A minibinder against a Streptomyces ATP-binding protein

The starting design was a 65-residue minibinder that laid its first strand alongside a strand of the target, a Streptomyces ATP-binding protein (possibly one domain of it). Two binder helices rested against a neighbouring target helix and loop. All structures and binding changes described here were a model's predictions, not experimental observations.

Target sequence: MPDGDRRFVPQDAAEARARVAEALEVAATGAGGPPSPTAVGDALLVTSELVTNALRHGGGLTGFGVALGPGAVTITVADASGELPRLADGRGTGRVSGPAEGGFGWPLVRLLAQEIRLSLLPEGGKTIEVRLPLH

Starting design: DELTVRFRREPFLAFEKATGRSPDEVVEIFVAVAEAAQKGDLKGVQKAFPDLSESYIEAVLRALQ

Modelled complex:
């Protein structure tokens, strides 16, 4: 059975956001200065979207990571499903999302991210990495 | 073999705008082209997406680099 690395997998979106917030506080002491308030908000929003997708549509969250780089933060989410991410669909549950349809999801993440990497395993399971600017 | 698909913001948005397709469908197309390129056989892409021209498939290949 896998061991210690599983202890870093958050149980829900709130715990995942807390880990991202902690990483961004560390980034604030770095050479580039603190992340902008917009960058912090975007990172937390993307984190919530990715984790919720894994829990609701991906068969559970199997991996999570936050990595800091020059001027950027990368959020990584792994789940057990080989299916492409099914991000927010406003028709069934998000009727209050307005005319943009679906609220959060690929429509939102693709606008905020500099790069998204999707890794699919032949046996199932996937990893999504989203790189976001800090400034 | 693992398949890794790279979505850079500007090429993704440009393809979405040029084709008028939803972001979900753009993701499906990018994944299909990436998988076909990994296997060395792009003909299956047009079978799955018959309205997708060869020039758009080539644009996706460039966007994936």
């Amino acid at each position: 059975m896998p061991d210690g690395d599983r202890r870093f997998v958050p149980q829900d979106a709130a715990e995942a956001r807390a880990r991202v917030a902690e990483a961004l506080e560390v980034a604030a002491t770095g050479a580039g200065g603190p992340p902008s308030p917009t960058a912090v908000g975007d990172a937390l929003l993307v984190t919530s979207e990715l984790v919720t997708n894994a829990l609701r549509h991906g068969g559970g969250l199997t991996g999570f990571g936050v990595a800091l780089g020059p001027g950027a933060v990368t959020i990584t989410v792994a789940d057990a499903s080989g299916e492409l991410p099914r991000l927010a669909d406003g028709r069934g549950t998000g009727r209050v999302s307005g005319p943009a349809e679906g609220g959060f999801g690929w429509p939102l993440v693709r606008l905020l991210a500099q790069e998204i990497r999707l890794s699919l395993l032949p046996e199932g399971g996937k990893t999504i990495e989203v790189r976001l600017p800090l400034h | 073999d693992e398949l890794t698909v790279r979505f850079r913001r500007e090429p993704f948005l440009a393809f979405e705008k040029a084709t008028g397709r939803s972001p979900d469908e753009v993701v499906e197309i990018f994944v299909a082209v990436a998988e076909a390129a990994q296997k060395g056989d792009l003909k299956g892409v047009q079978k799955a997406f018959p309205d997708l021209s060869e020039s758009y498939i080539e644009a996706v290949l460039r966007a994936l680099q």

Binder Leu3, Val5 and Phe7 made backbone hydrogen bonds to target Leu120, Leu118 and Ile116, respectively. The binder's first helix gathered Phe12, Leu13 and Glu16 around target Arg110, while its second touched target Trp106 and Leu84. Each mutant was made from, and compared with, the incumbent, the best design up to that point. Residues belong to the binder unless marked as the target's.

Mutant 1. Phe7Ile replaced a strand residue whose ring lay against target Ile116 and Leu118. The substitution was predicted to strengthen binding and was carried forward. Ile7 kept the backbone hydrogen bond but lost the ring's packing, so the contacts did not explain the gain. Isoleucine's preference for strands may have helped.

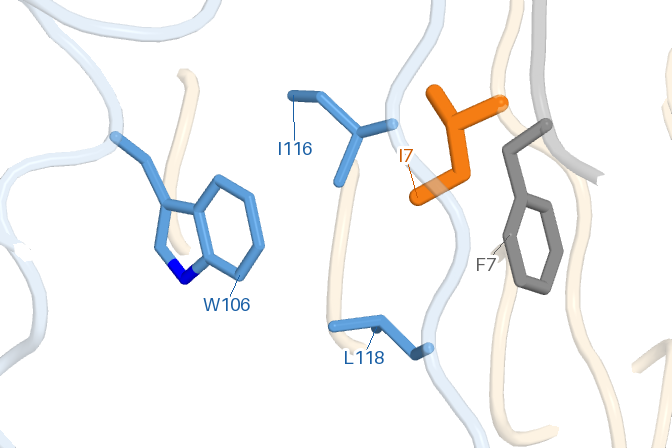
Phe7Ile beside target Trp106, Ile116 and Leu118, with the old side chain gray, the new one orange and target residues blue. Throughout, dashed lines are the polar contacts of just the one model drawn; a bond that most other predictions lack is treated as absent in the text.

Mutant 2. Asp1Ser+Arg9Phe+Glu28His changed three separate sites. Asp1 had grazed target Leu120 and Pro122, and Glu28, in the second helix, had touched target Val96. Arg9, in the first helix, had hydrogen-bonded to the backbone of target Leu111 and Gln114. Binding was predicted to weaken greatly. The binder shifted, with Phe9 against target Arg110, Ala113 and Ile116, and His28 against target Leu84. Losing Arg9's hydrogen bonds was a plausible cause, though not an isolated one.

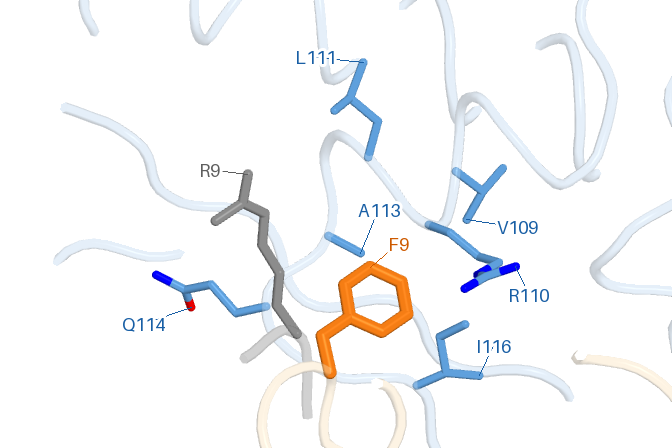
Arg9Phe among target Arg110, Leu111, Ala113, Gln114 and Ile116.

Mutant 3. Leu3Gln+Thr4Tyr+Glu16Tyr altered Leu3, which rested on target Leu120, Thr4, which hydrogen-bonded to target Ser119, and Glu16, which formed a salt bridge with target Arg110. The set was predicted to weaken binding severely. The model could not place the binder reliably, perhaps because hydrophobic packing, a hydrogen bond and a charge pair were all disturbed together.

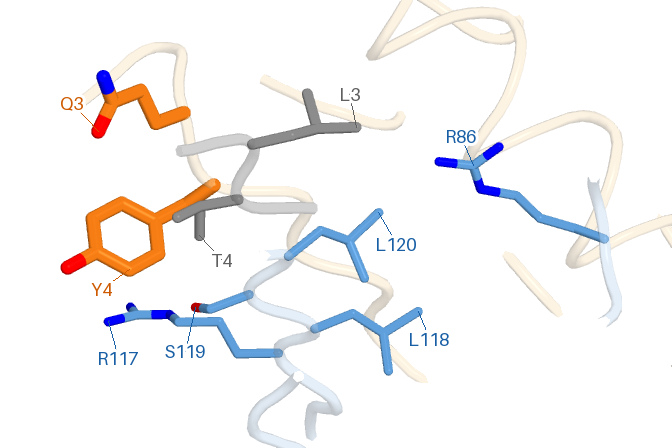
Leu3Gln+Thr4Tyr overlaid on the incumbent's pose, near target Arg117, Ser119 and Leu120.

Mutant 4. Leu3Ile+Ile7Asn+Arg9Val changed the strand partners of target Leu120 and Ile116, along with the arginine bonded to target Leu111 and Gln114. Predicted binding weakened sharply, and no dependable pose emerged. Asparagine suits strands poorly and valine lacks arginine's reach and polar tip, so either could have contributed.

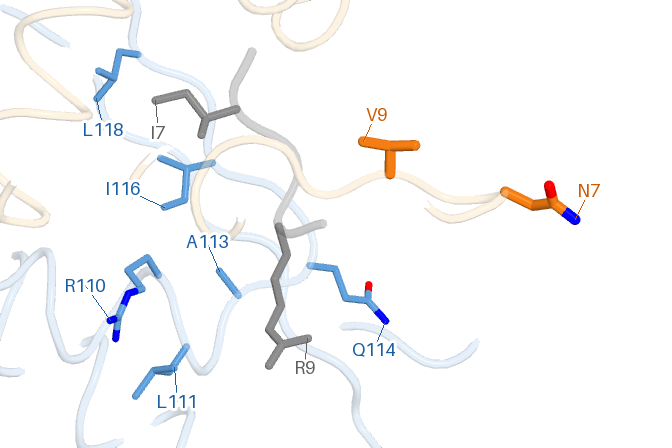
Ile7Asn+Arg9Val overlaid on the incumbent's pose, near target Leu111, Gln114, Ile116 and Leu118.

Mutant 5. Leu13Glu put an acid in the first helix, where leucine had leaned on target Arg110. This was predicted to weaken binding greatly. Glu13 only brushed that arginine, and Pro23 lost its contacts with target Pro107 and Arg110. Nonpolar packing along the arginine's side chain was probably worth more here than an opposite charge.

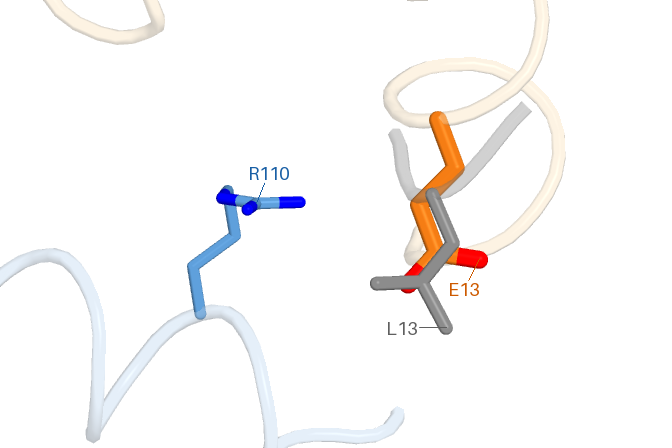
Leu13Glu beside target Arg110.

Mutant 6. Leu3Asp replaced the strand leucine that both lay against target Leu120 and bonded to its backbone. The model predicted much weaker binding and found no convincing placement. Aspartate is short, charged and a poor strand former, so it likely undermined both the hydrophobic contact and the strand pairing.

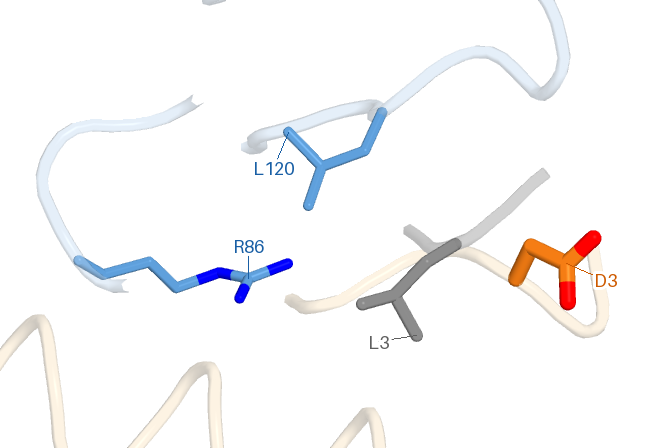
Leu3Asp overlaid on the incumbent's pose, near target Arg86 and Leu120.

Mutant 7. Asp1Ser, now alone, changed the terminal residue that grazed target Leu120 and Pro122. It was predicted to strengthen binding, and this mutant became the incumbent. Ser1 made the same faint contacts, leaving the gain unexplained. The result suggested that mutant 2 had suffered from its other substitutions.

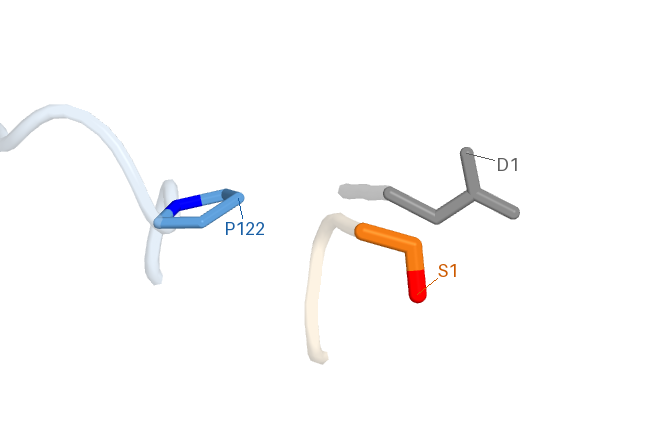
Asp1Ser beside target Pro122.

Mutant 8. Ile7Thr+Asp24Val+Ala48Glu spanned the strand and the second and third helices. Ile7 had paired with target Ile116, Asp24 had touched target Val96, and Ala48 had skimmed target Gly90 and Arg91. Together the substitutions were predicted to weaken binding heavily. Without a trustworthy pose the cause stayed unclear, although this mutant, like mutant 4, made position 7 polar.

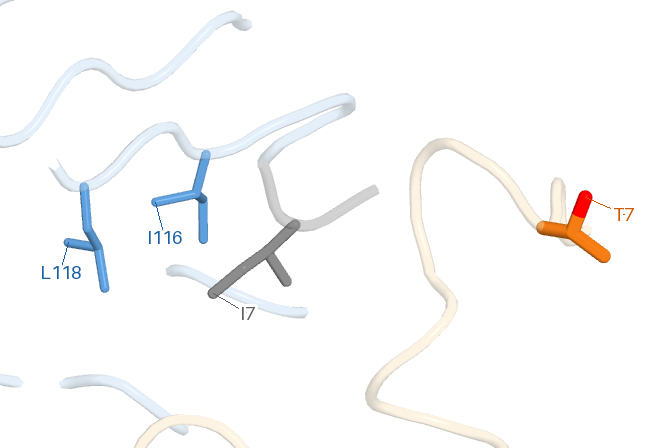
Ile7Thr overlaid on the incumbent's pose, near target Ile116 and Leu118.

Mutant 9. Leu13Glu was applied to the Ser1 incumbent, where Leu13 still lay against target Arg110. Predicted binding again weakened by a wide margin. The glutamate hardly reached the arginine, while Arg9 lost contact with target Ala113 and Pro23 with target Trp106. Leucine may therefore have helped seat both helices.

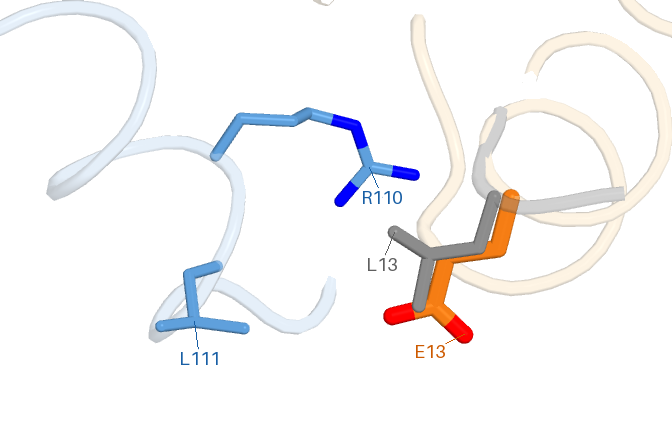
Leu13Glu beside target Arg110 and Leu111.

Mutant 10. Glu2Pro+Arg8Pro+Lys17Arg put a proline at each end of the strand. Glu2 had hydrogen-bonded to target Ser119 and touched target Leu121, Arg8 had rested on target Glu115, and Lys17, in the first helix, had no lasting contact. The trio was predicted to strengthen binding and was kept. Pro2 retained only the contact with target Leu121, Pro8 grazed target Gln114 and Glu115, and Arg17 found no steady partner. Phe12 gained contact with target Ile116. The prolines may have stiffened the strand's ends, but no single substitution could be credited.

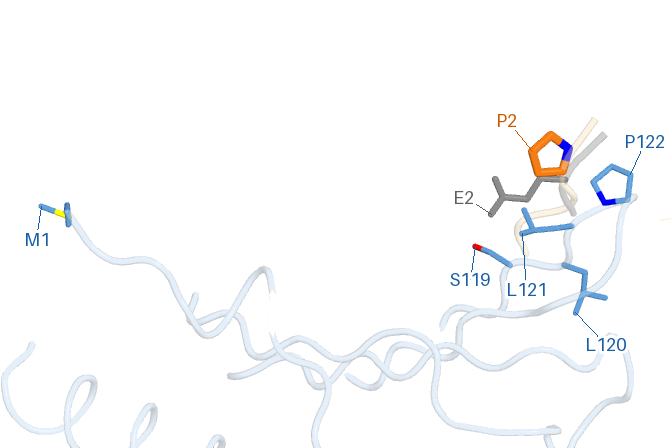
Glu2Pro near target Ser119, Leu120, Leu121 and Pro122.

Mutant 11. Leu13Glu+Asp24Glu+Glu28Arg changed the leucine on target Arg110 and two second-helix acids. In the incumbent, both acids formed salt bridges with target Arg86, and Asp24 also bonded to the backbone of target Leu87. The combination was predicted to weaken binding greatly. Glu13 did bridge to target Arg110, but both bridges to target Arg86 vanished as Glu24 skimmed target Leu87 and Arg28 settled on target Leu84. The new charge pair apparently could not offset the losses.

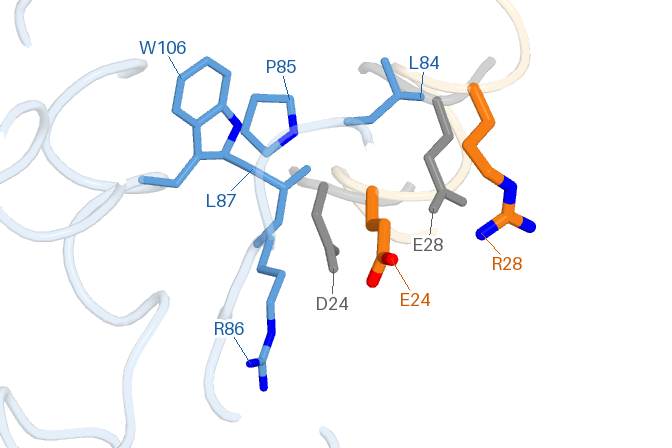
Asp24Glu+Glu28Arg near target Leu84, Arg86, Leu87 and Trp106.

Mutant 12. Asp24Glu+Glu28Arg+Lys47Arg changed the same partners of target Arg86, plus a third-helix lysine with no steady contact. Even with Leu13 intact, binding was predicted to weaken severely. Glu24 lay against target Trp106 and near the like charge of target Asp89, while Arg28 touched target Leu84. The missing salt bridges were the likeliest explanation.

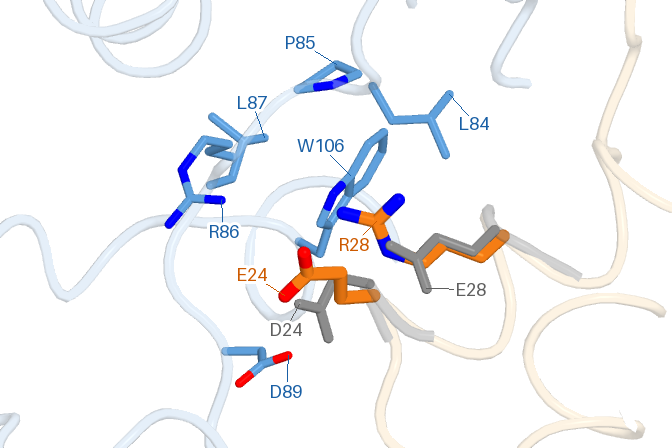
Asp24Glu+Glu28Arg near target Leu84, Arg86, Asp89 and Trp106.

Mutant 13. Arg9Lys+Glu28Arg+Gly44Ala replaced the arginine bonded to target Leu111 and Gln114, an acid paired with target Arg86, and a third-helix glycine without a regular partner. The prediction was for far weaker binding. Lys9 reproduced the arginine's contacts, whereas Arg28 lost the salt bridge and only brushed target Leu84. Phe12 and Pro23 also lost some packing. Suspicion fell on the charge reversal at position 28, although it was not tested alone.

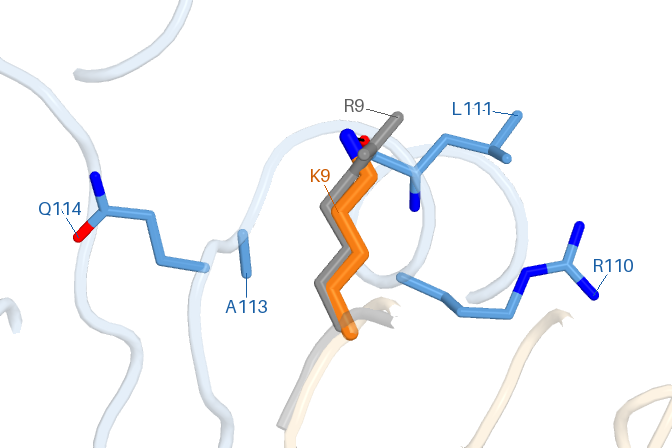
Arg9Lys among target Arg110, Leu111, Ala113 and Gln114.

Mutant 14. Pro2Lys+Arg9Glu+Glu28Asp altered the proline on target Leu121, the arginine at target Leu111 and Gln114, and the glutamate bridging to target Arg86. These were predicted to weaken binding drastically, and the binder's position became uncertain. Glutamate's side chain cannot donate a hydrogen bond to a backbone carbonyl as arginine's can, which may have been part of the cause.

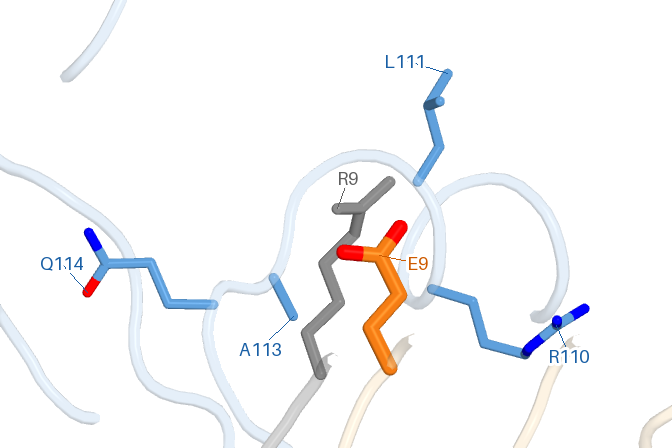
Arg9Glu among target Arg110, Leu111, Ala113 and Gln114.

Mutant 15. Asp24Glu added one methylene to the acid that engaged target Arg86 and Leu87. It was predicted to weaken binding, though less than the combinations containing it. Glu24 rested against target Arg86 and Trp106 but made neither the salt bridge nor the backbone hydrogen bond. The site seemed to need aspartate's length as well as its charge.

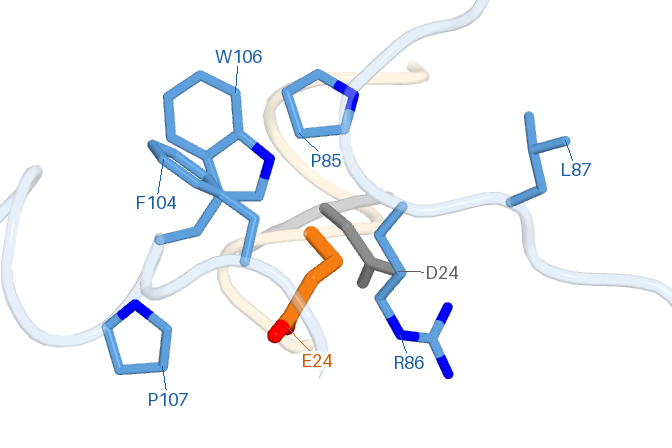
Asp24Glu near target Arg86, Leu87 and Trp106.

Mutant 16. Leu13Glu was made alone in the proline-bearing incumbent, again replacing the leucine against target Arg110. Binding was predicted to weaken greatly, this time with no reliable pose. That fitted the inference that position 13 served through nonpolar packing.

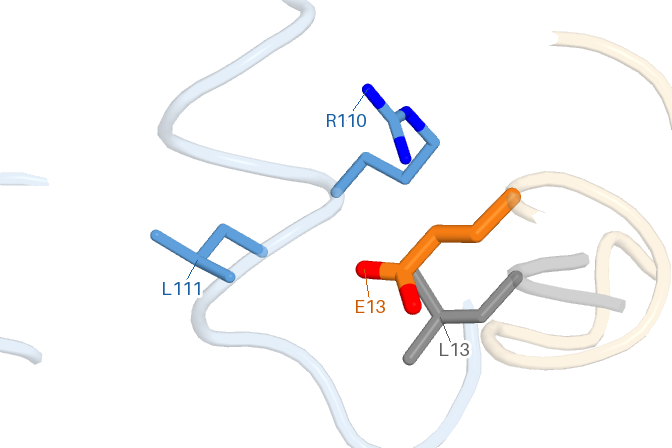
Leu13Glu beside target Arg110 and Leu111.

The best design overall was mutant 10, carrying Asp1Ser+Glu2Pro+Phe7Ile+Arg8Pro+Lys17Arg. Relative to the start, these substitutions were predicted to strengthen binding greatly, and the interface was modelled with confidence.

Final design: SPLTVRIPREPFLAFERATGRSPDEVVEIFVAVAEAAQKGDLKGVQKAFPDLSESYIEAVLRALQ

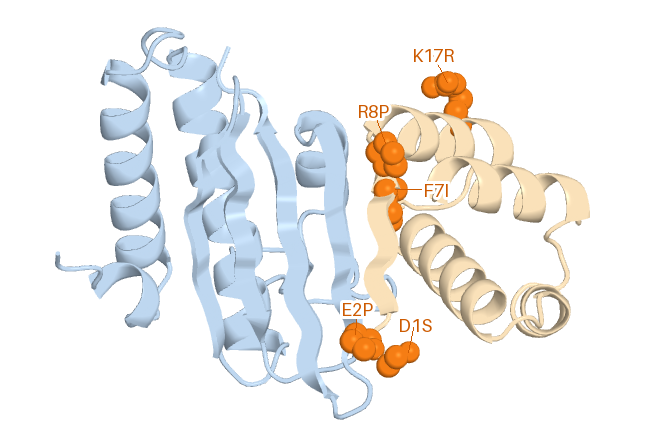
The whole final complex, with the target pale blue, the binder pale orange and side chains that differ from the start as orange spheres.

The predictions favored a binder strand paired with target Ile116 through Leu120, with leucine at position 3 and isoleucine at 7. Serine suited position 1, and prolines at 2 and 8 were favored as a set with Arg17. In the first helix, the preferred pattern was a long hydrogen-bond donor at 9 for the backbone of target Leu111, with nonpolar Phe12 and Leu13 and acidic Glu16 around target Arg110. In the second, Pro23, Val27 and Val31 covered target Trp106 and Leu84, while Asp24 and Glu28 paired with target Arg86. The clearest things to avoid were acids at 3 or 13 and a longer acid at 24. Polar residues at 7, nonpolar or acidic residues at 9, and arginine at 28 also looked unfavorable, but were seen only in combinations.